The target is phosphoribosylglycinamide formyltransferase from Lactobacillales: MRCAVFASGNGSNFQALAQAFSKGQEGIEIVFLFSDQAGAYALERAQDLGIKTYQFSPQDFPSRQAYEEALLQICQEEAIELVVLAGYMRVLHAPLLQAYPQAIINIHPSLLPAFPGRHGIREAYEAGVEQTGVTVHYVDAGIDSGEIIRQASLAIRPGETLADLEARIHDLEHQVYPAVIRQLKGRENA

The starting design is a 64-residue minibinder: MKIKDMTFEELEKSIKEMGENGDFTEKIIDEWYEEVFKKYLKGKISMEEYIKLVYMLLFLLAQL

The two are predicted to dock like this:
Amino acid sequence: MRCAVFASGNGSNFQALAQAFSKGQEGIEIVFLFSDQAGAYALERAQDLGIKTYQFSPQDFPSRQAYEEALLQICQEEAIELVVLAGYMRVLHAPLLQAYPQAIINIHPSLLPAFPGRHGIREAYEAGVEQTGVTVHYVDAGIDSGEIIRQASLAIRPGETLADLEARIHDLEHQVYPAVIRQLKGRENA
Amino acid sequence: MKIKDMTFEELEKSIKEMGENGDFTEKIIDEWYEEVFKKYLKGKISMEEYIKLVYMLLFLLAQL
């Protein structure tokens, strides 16, 4: 199963995925990392891991549709079967959504539908909830509203800092996201 | 009227009007998002009302 990872920033989930599938024995391959940000640390991680990169921004194109069509063309030329969003900060539109039905996934650091915005970890922490977690879901025309594939919860510890919670959530993401991709590969073989 | 003084119904109406008029930026959406979250923390709106308003704001953001 040929996967593309999209990331706009640090790329810690990308690195976890690349390391999880580096042996090639599971029939899962991270083919390339794409970033819309020239300064994204994820690009440096990909180079260090020997993974192909593509980089361009919507500003390089006459329209957002032209940007997404160029990205779609790369995915098709690389024979990508699964698009994996991992800190990709742009909303996907019709070109990719239409070409990859039920083949685009995202990870969000809350127990959706709770705290669906850009600051799900901070918001759960500031709200004082007893539990938070991560959600992996399909991406469709709605934002963070696609079918849920997996959720994993963790308890917020009394007295822990926001930074401690963020680290624990990121560690949970690094366990959950590879597991979901393995689950989807198992469905392909069924 | 300041965002902090709006009821849920006033917030819902205002966000709809921003979408209909096209009179919004990413910065404006982020400002509204933070104020809506503060209202939830203060118990001024329910979790269900908060989720609804956040999805409305995210829908506007997706149009940019």
């Amino acid at each position: 199963m040929r996967c593309a990872v999209f990331a706009s920033g640090n790329g810690s989930n990308f690195q976890a995925l690349a390391q999880a599938f580096s042996k090639g024995q599971e029939g899962i391959e991270i083919v390339f990392l794409f970033s819309d940000q020239a300064g994204a640390y994820a690009l440096e991680r990909a180079q260090d891991l020997g993974i192909k990169t593509y980089q361009f921004s919507p500003q390089d194109f006459p329209s957002r549709q032209a940007y997404e069509e160029a990205l779609l063309q790369i995915c098709q030329e690389e024979a990508i079967e699964l698009v994996v969003l991992a800190g990709y900060m742009r909303v996907l539109h019709a070109p990719l959504l239409q070409a990859y039905p039920q083949a685009i996934i995202n990870i969000h650091p809350s127990l959706l539908p709770a705290f669906p915005g850009r600051h799900g970890i901070r918001e759960a922490y500031e709200a004082g909830v007893e539990q938070t977690g991560v959600t992996v879901h399909y991406v469709d025309a709605g934002i963070d509203s696609g079918e849920i594939i997996r959720q994993a919860s963790l308890a917020i510890r009394p007295g822990e800092t926001l930074a401690d919670l963020e680290a624990r959530i990121h560690d949970l993401e690094h366990q959950v996201y590879p597991a979901v991709i393995r689950q989807l590969k198992g469905r392909e073989n069924a | 009227m300041k965002i902090k003084d709006m009821t849920f119904e006033e917030l819902e109406k205002s966000i709809k009007e921003m979408g209909e008029n096209g009179d919004f930026t990413e910065k404006i959406i982020d400002e509204w998002y933070e104020e809506v979250f503060k209202k939830y923390l203060k118990g001024k709106i329910s979790m269900e009302e908060y989720i609804k308003l956040v999805y409305m704001l995210l829908f506007l953001l997706a149009q940019l």

The site centres on a target loop, Pro113 to Arg118, that is largely nonpolar until its final arginine. On one side lies a target helix bearing Glu123, Glu126 and Ala127, and on the other lie loops carrying Val91, His93 and Ile143 to Ser145. The binder's second helix faces Arg118 and the target helix, while its third helix lies across Pro113, Phe115 and Pro116 and reaches the outer loops.

All structures and shifts in binding described here are computed, and none has been checked by experiment. Each mutant is built on the current lead, meaning the best design so far, and is compared with it.

## Mutant 1: L41V, M47R, Y55R

With L41V, M47R and Y55R, the binder's predicted hold on the target is weaker. In the starting design, binder Leu41 rests on target Ala127 and Met47 on target Phe115, while Tyr55 lies against target Pro116 and Asp144 and hydrogen-bonds to the latter's backbone. The mutant has no reliable pose, so its contacts are unknown. Two arginines are plausibly a poor match for this mostly nonpolar surface, though the shorter valine may also contribute.

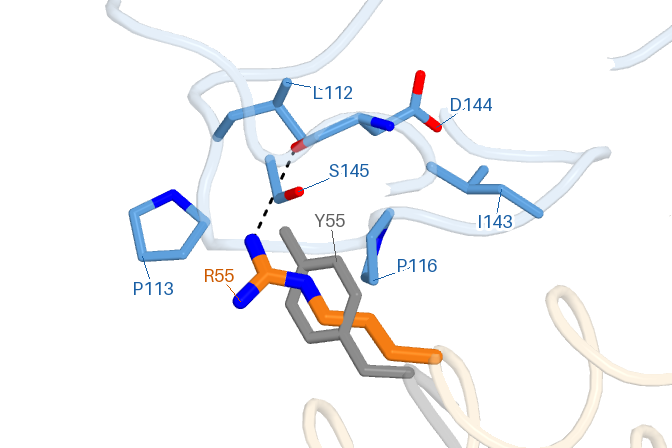
Y55R is shown near target Pro113, Pro116 and Asp144, with the old side chain gray, the new one orange and target residues blue. In every panel, a dashed line is a polar contact in that particular model; the text goes by what most predictions agree on, which may be fewer bonds.

## Mutant 2: E26I, L41S

Of the current lead and the E26I, L41S mutant, the better predicted binder is the lead. Binder Glu26 forms a salt bridge with target Arg118, which isoleucine only grazes, and Ser41 gives up leucine's contact with target Ala127. Binder Tyr33 also loses its packing against target His119 and Glu123 and its hydrogen bond to Glu123. The two changes seem to loosen the second helix as a whole, and neither is kept.

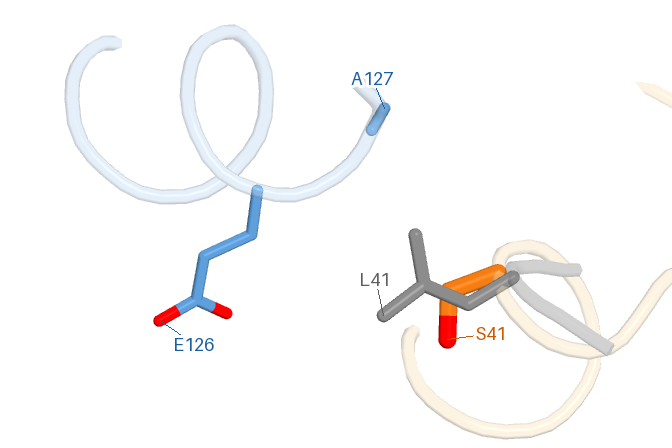
L41S is shown beside target Glu126 and Ala127.

## Mutant 3: Y40L, A62S

Here Y40L and A62S raise predicted binding. On the second helix, Tyr40 leans on target Phe115, which leucine hardly reaches. Near the end of the third helix, Ser62 keeps alanine's contact with target Val91 but lacks its backbone hydrogen bond to target His93. Binder Tyr55 also loses its bond to the target's Asp144 backbone. These losses do not explain the gain, and neither change can be credited alone. Both carry forward in the new lead.

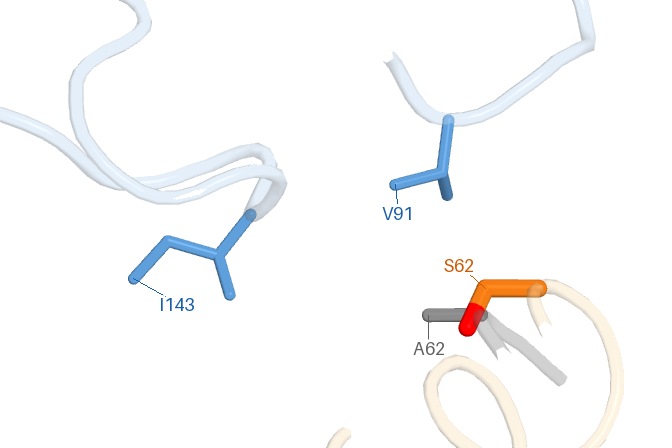
A62S is shown with target Val91 and Ile143.

## Mutant 4: M47Y, V54D

The M47Y, V54D mutant is expected to bind far less avidly than the current lead. Both third-helix positions face the central loop, with Met47 on target Phe115 and Val54 on target Pro116. The mutant cannot be placed with confidence. Burying an aspartate against a proline ring would strip water from a charge without offering it a partner, and tyrosine may be too bulky at 47.

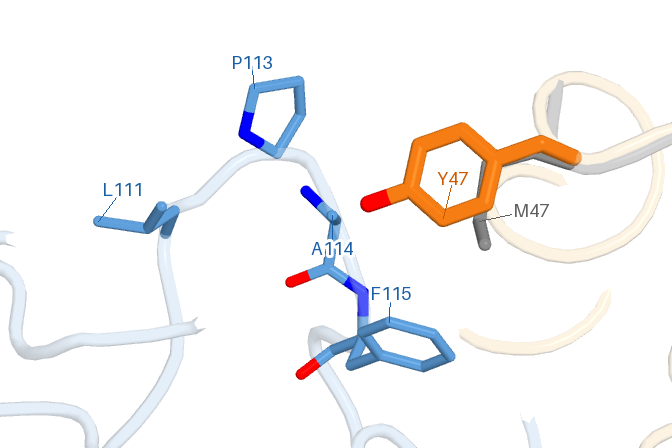
M47Y is laid onto the earlier design's pose, near target Pro113, Ala114 and Phe115.

## Mutant 5: V54A

In the V54A mutant, the binder's modelled hold on the target is stronger. Alanine still touches target Pro116, as valine does. Elsewhere, binder Tyr33 gains a hydrogen bond to the backbone of target Gly117, and binder Phe37 gains contact with target Phe115. The smaller side chain, which also suits a helix better, probably lets the binder settle closer to the loop.

That appears to outweigh two costs: binder Glu34 comes near the like charge of target Glu123, and binder Ser62 leaves target Val91. The gain belongs to this single change, which joins the lead.

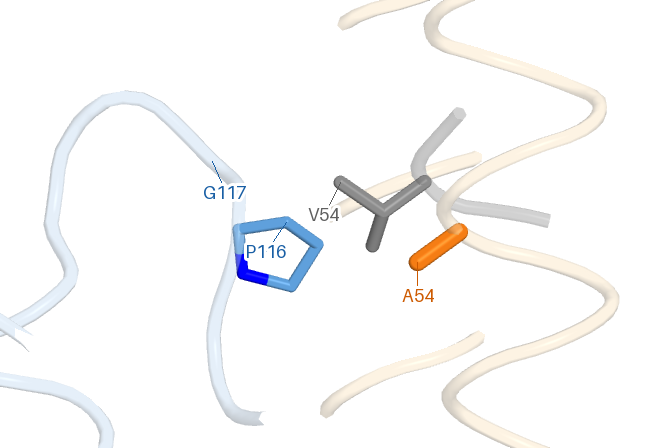
V54A is shown next to target Pro116 and Gly117.

## Mutant 6: F37H, Y50M, S62Y

Between the current lead and the F37H, Y50M, S62Y mutant, the prediction favors the lead by a wide margin. Binder Phe37 spans target Phe115, Glu123 and Glu126, whereas histidine touches Glu123 and hydrogen-bonds to Glu126 but leaves Phe115. Binder Tyr50 covers target Phe115 and Pro116 and bonds to Glu123, while methionine makes no lasting contact.

At binder position 62, tyrosine reaches target Val91, replacing the Ile143 contact and backbone bond to His93 that serine has in this lead. The loss of aromatic packing around target Phe115 is a likely cause of the drop, though it is not isolated.

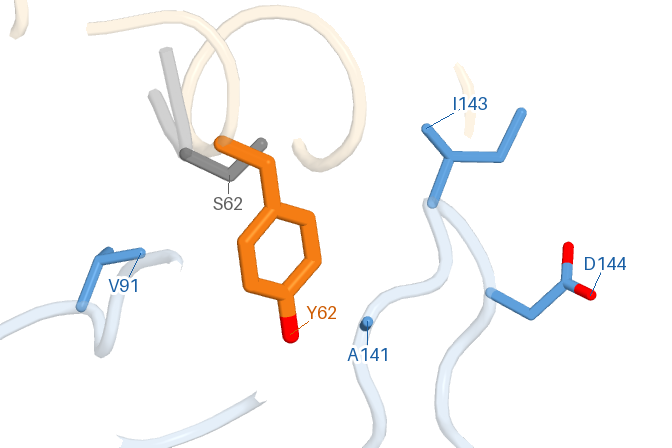
S62Y is shown among target Val91, Ile143 and Asp144.

## Mutant 7: I51K, A54P

Here I51K and A54P sharply lower predicted binding. In the lead, binder Ile51 sits on target Pro113 and Ala114, and Ala54 on target Pro116. No dependable pose emerges for the mutant. Proline lacks the backbone NH that a helix needs and may kink the third helix, while lysine brings a charge to a nonpolar patch. Either could account for the result.

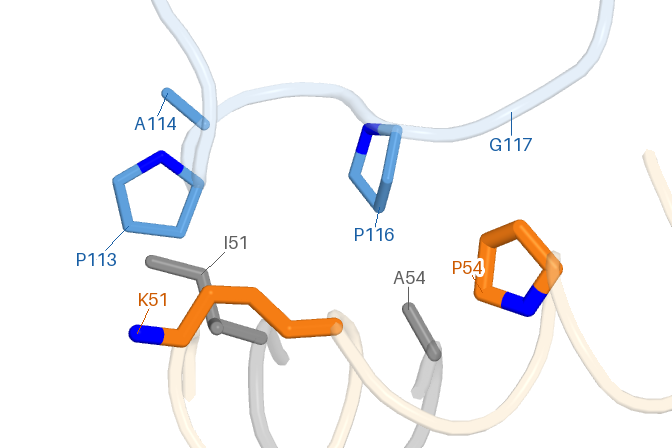
I51K and A54P are shown with target Pro113, Ala114 and Pro116.

## Mutant 8: D23N, T25N, Y50F

The D23N, T25N, Y50F mutant is predicted to bind more avidly than the current lead. Binder positions 23 and 25 lie in a loop and have no stable contact with the target before or after. Phe50 stays on target Phe115 but gives up tyrosine's Pro116 contact and Glu123 hydrogen bond, and binder Ser62 loses its backbone bond to target His93.

The hydroxyl at 50 therefore seems dispensable. The contacts do not reveal the source of the gain, which could also lie in the binder loop's shape or charge. All three changes carry forward.

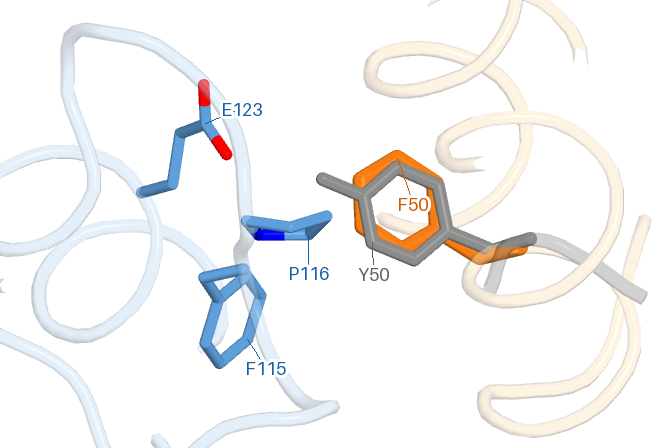
Y50F is shown with target Phe115, Pro116 and Glu123.

## Mutant 9: L41Y, I51V

With L41Y and I51V, the binder's computed grip is weaker. Tyr41 keeps leucine's contact with target Glu126 but loses Ala127, and Val51 keeps target Pro113 but loses Ala114. Binder Tyr33 leaves target Gly117 and bonds to the Pro116 backbone instead. Binder Leu40 gains target Phe115, and Tyr55 regains its bond to the target's Asp144 backbone, but these do not compensate. A close fit against the two target alanines may matter more.

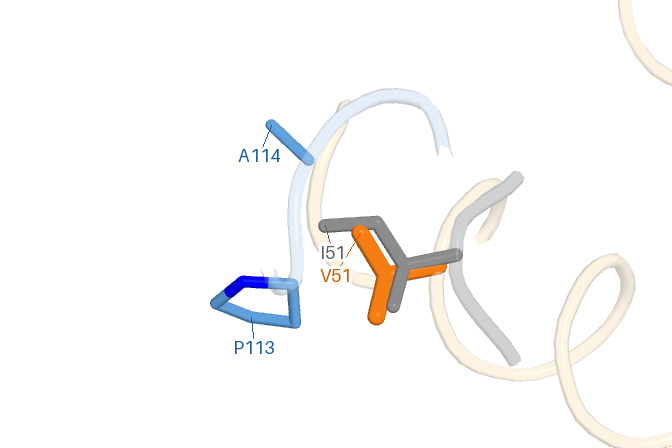
I51V is shown beside target Pro113 and Ala114.

## Mutant 10: Y33F, L58I

Of the current lead and the Y33F, L58I mutant, the lead is by far the better predicted binder. Binder Tyr33 lies against target Gly117 and Glu123, hydrogen-bonding to the glycine backbone and the glutamate, and Leu58 rests on target Pro116. Although both changes look conservative, the mutant's pose is uncertain. Removing the tyrosine hydroxyl is a natural suspect, but β-branched isoleucine could also fit poorly at 58.

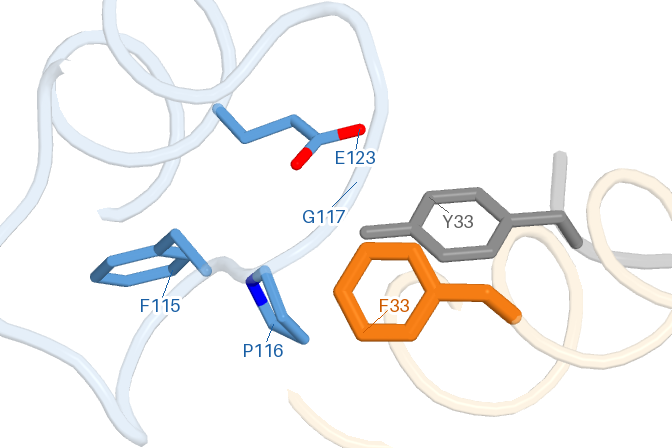
Y33F is shown near target Gly117 and Glu123.

## Mutant 11: Y33L, I51A, Y55L

Here Y33L, I51A and Y55L greatly reduce computed binding. Leucine cannot supply the side-chain hydrogen bonding of binder Tyr33, and alanine has less reach than Ile51 toward target Pro113 and Ala114. Y55L removes a ring that lies across target Pro113, Pro116 and Ser145. The new contacts cannot be established, but shrinking three interface residues together probably leaves too little matching surface.

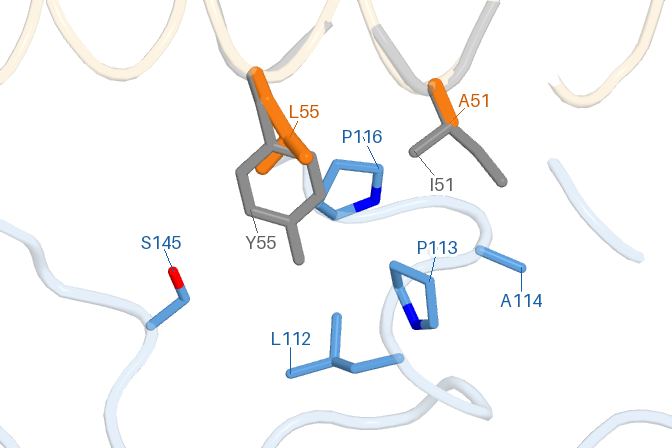
Y55L and I51A are overlaid on the earlier design's pose, near target Pro113, Ala114 and Pro116.

## Mutant 12: E26L, D30W

The E26L, D30W mutant is expected to bind much less avidly than the current lead. Binder Glu26 and Asp30, one turn apart on the second helix, each form a salt bridge with target Arg118. Neither replacement carries a charge, and the mutant finds no convincing pose. This suggests that the arginine needs acidic partners, although the bulk of tryptophan may add to the harm.

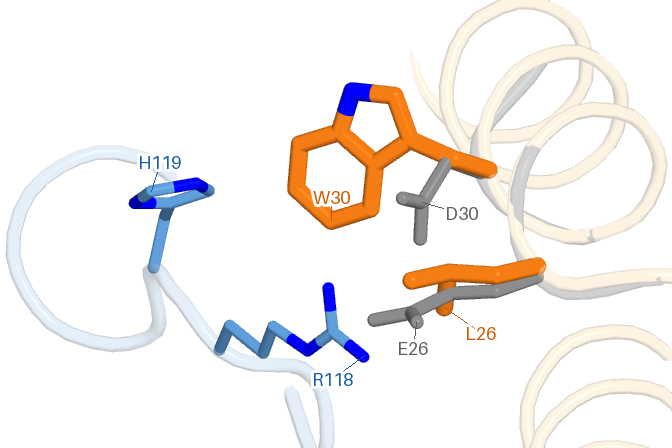
D30W and E26L are laid onto the earlier design's pose, beside target Arg118 and His119.

## Mutant 13: D30Q, F37K, Y55I

In the D30Q, F37K, Y55I mutant, the predicted hold on the target is far weaker. Glutamine removes the charge that pairs binder Asp30 with target Arg118, and isoleucine replaces the flat ring lying on the target's prolines. Lysine at 37 might suit target Glu123 and Glu126, but it lacks the aromatic face that meets Phe115. With no trustworthy pose, these possible effects cannot be separated.

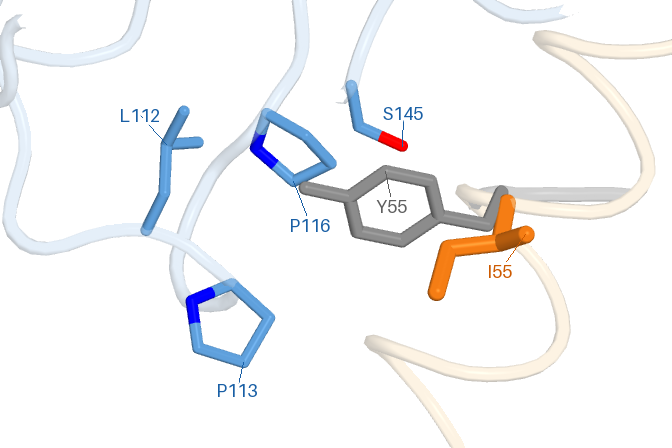
Y55I is placed on the earlier design's pose, with target Pro113, Pro116 and Ser145.

## Mutant 14: Y33A, L41K

Between the current lead and the Y33A, L41K mutant, the lead is predicted to bind far better. Alanine is too short to bridge target Gly117 and Glu123 as binder Tyr33 does. Lysine replaces the leucine resting on target Glu126 and Ala127, and any attraction to that glutamate is apparently insufficient. The mutant's placement is unresolved, so this reading rests on the lead's contacts.

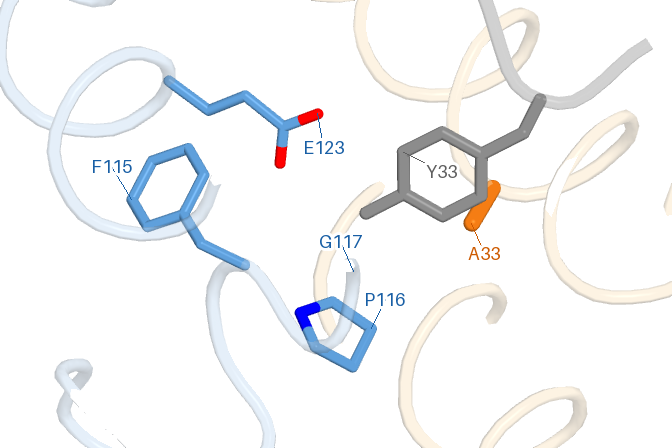
Y33A is shown with target Pro116, Gly117 and Glu123.

## Mutant 15: E26R, I51Y, Y55D

Here E26R, I51Y and Y55D lower modelled binding steeply. Arginine puts a like charge where binder Glu26 pairs with target Arg118. Tyrosine may crowd the spot that Ile51 fills on target Pro113 and Ala114, and aspartate offers the target's prolines a charge in place of the Tyr55 ring. All three are plausible liabilities, but there is no firm pose to check them against.

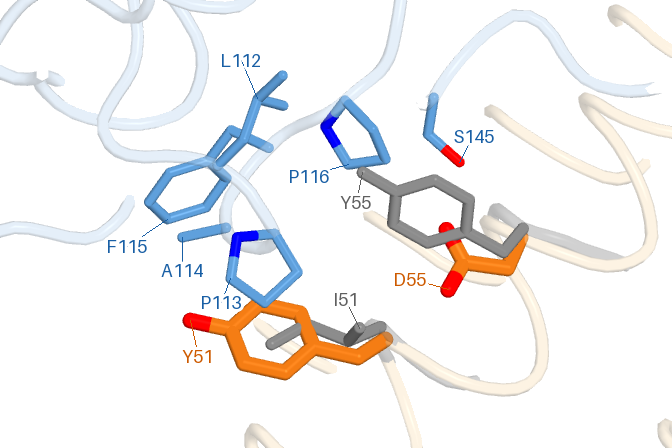
I51Y and Y55D are overlaid on the earlier design's pose, along target Leu112 to Pro116.

## Mutant 16: F37Y, F50V, F59Y

The F37Y, F50V, F59Y mutant is predicted to bind far less avidly than the current lead. Binder Phe37 and Phe50 both meet target Phe115, while Phe59 only brushes target Gly142 and Ile143. The mutant has no well-defined pose. Valine may fall short of Phe115, and an added hydroxyl at 37 may not fit beside target Glu123 and Glu126.

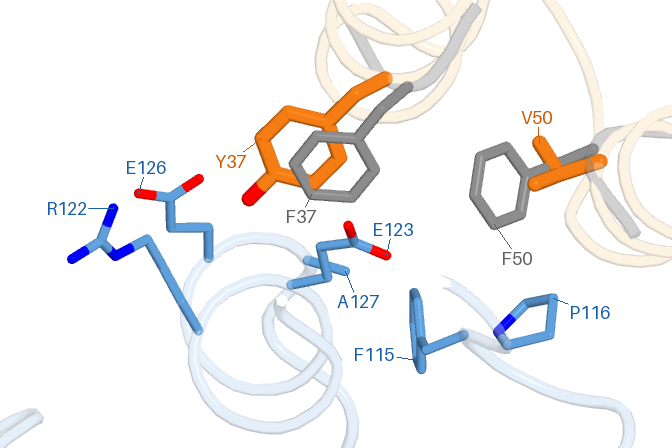
F37Y and F50V are laid onto the earlier design's pose, near target Phe115, Glu123 and Glu126.

## Mutant 17: Y55Q, S62N

With Y55Q and S62N, the binder's expected hold is weaker. Binder Tyr55 covers target Pro113, Pro116 and Ser145, whereas glutamine only skims Pro113. Asn62 settles against target Val91, improving on serine's faint contact with Val91 and His93. The lost ring is the likelier cause, since aromatic faces stack well on prolines.

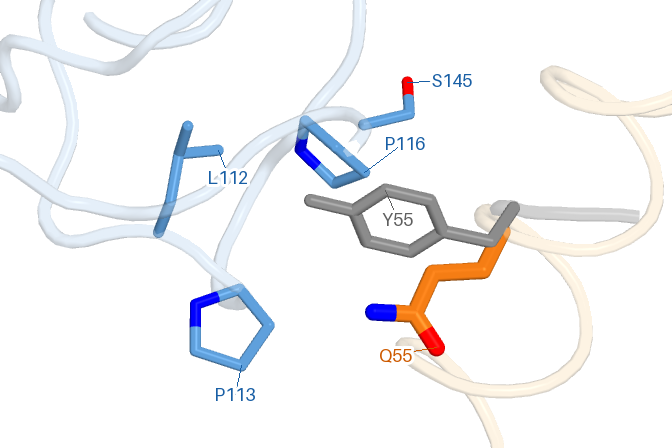
Y55Q is shown with target Pro113, Pro116 and Ser145.

## Mutant 18: F59S

Of the current lead and the F59S mutant, neither is predicted to be the better binder. Serine loses the marginal contact of Phe59 with target Gly142 and Ile143. Meanwhile, binder Leu61 and Ser62 pick up Ile143, and Tyr55 bonds to the target's Asp144 backbone. The ring at 59 either contributes little or is offset by these adjustments, and the lead stays as it is.

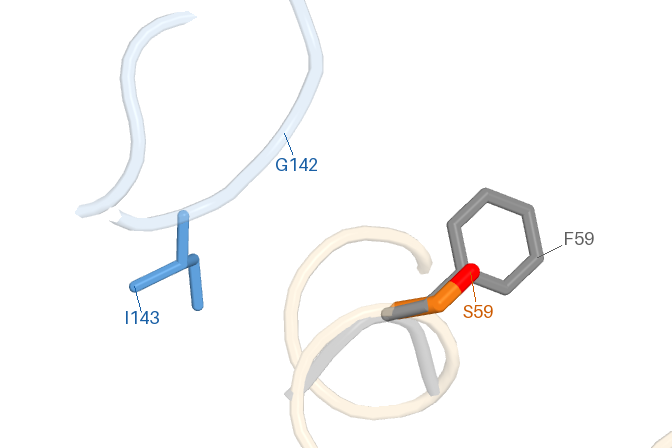
F59S is shown beside target Gly142 and Ile143.

## The resulting design

The best design overall is mutant 8, which carries D23N, T25N, Y40L, Y50F, V54A and A62S. It has a confidently modelled interface and is predicted to bind far better than the start.

Its sequence is: MKIKDMTFEELEKSIKEMGENGNFNEKIIDEWYEEVFKKLLKGKISMEEFIKLAYMLLFLLSQL

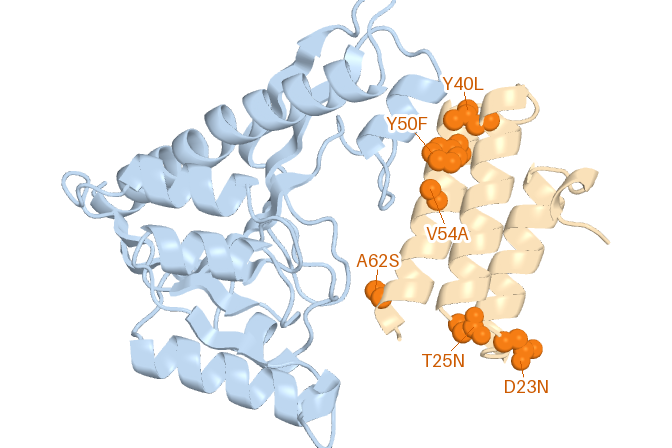
The final complex is shown with the target pale blue, the binder pale orange and side chains that differ from the start as orange spheres.

## What the target wants

On the binder's second helix, the predictions favor acids at 26 and 30 for target Arg118, and tyrosine at 33 to hydrogen-bond with target Gly117 and Glu123. They also favor phenylalanine at 37, between Phe115 and the target helix, and leucine at 41 against target Glu126 and Ala127.

On the third helix, they favor a close nonpolar fit to the central loop: Met47 and Phe50 on target Phe115, Ile51 on target Pro113 and Ala114, Tyr55 across both target prolines, and Ala54 and Leu58 on target Pro116. Alanine over valine at 54 is the only gain traced to a single change, so the other preferences are inferred from combinations. Binder position 59 tolerates serine, and hydrogen bonds to target His93 and Asp144 appear optional.

The predictions disfavor designs that put charges against the nonpolar part of the loop, place proline within the third helix, remove the acids facing target Arg118, or give up the binder's aromatic rings at 33, 37, 50 and 55.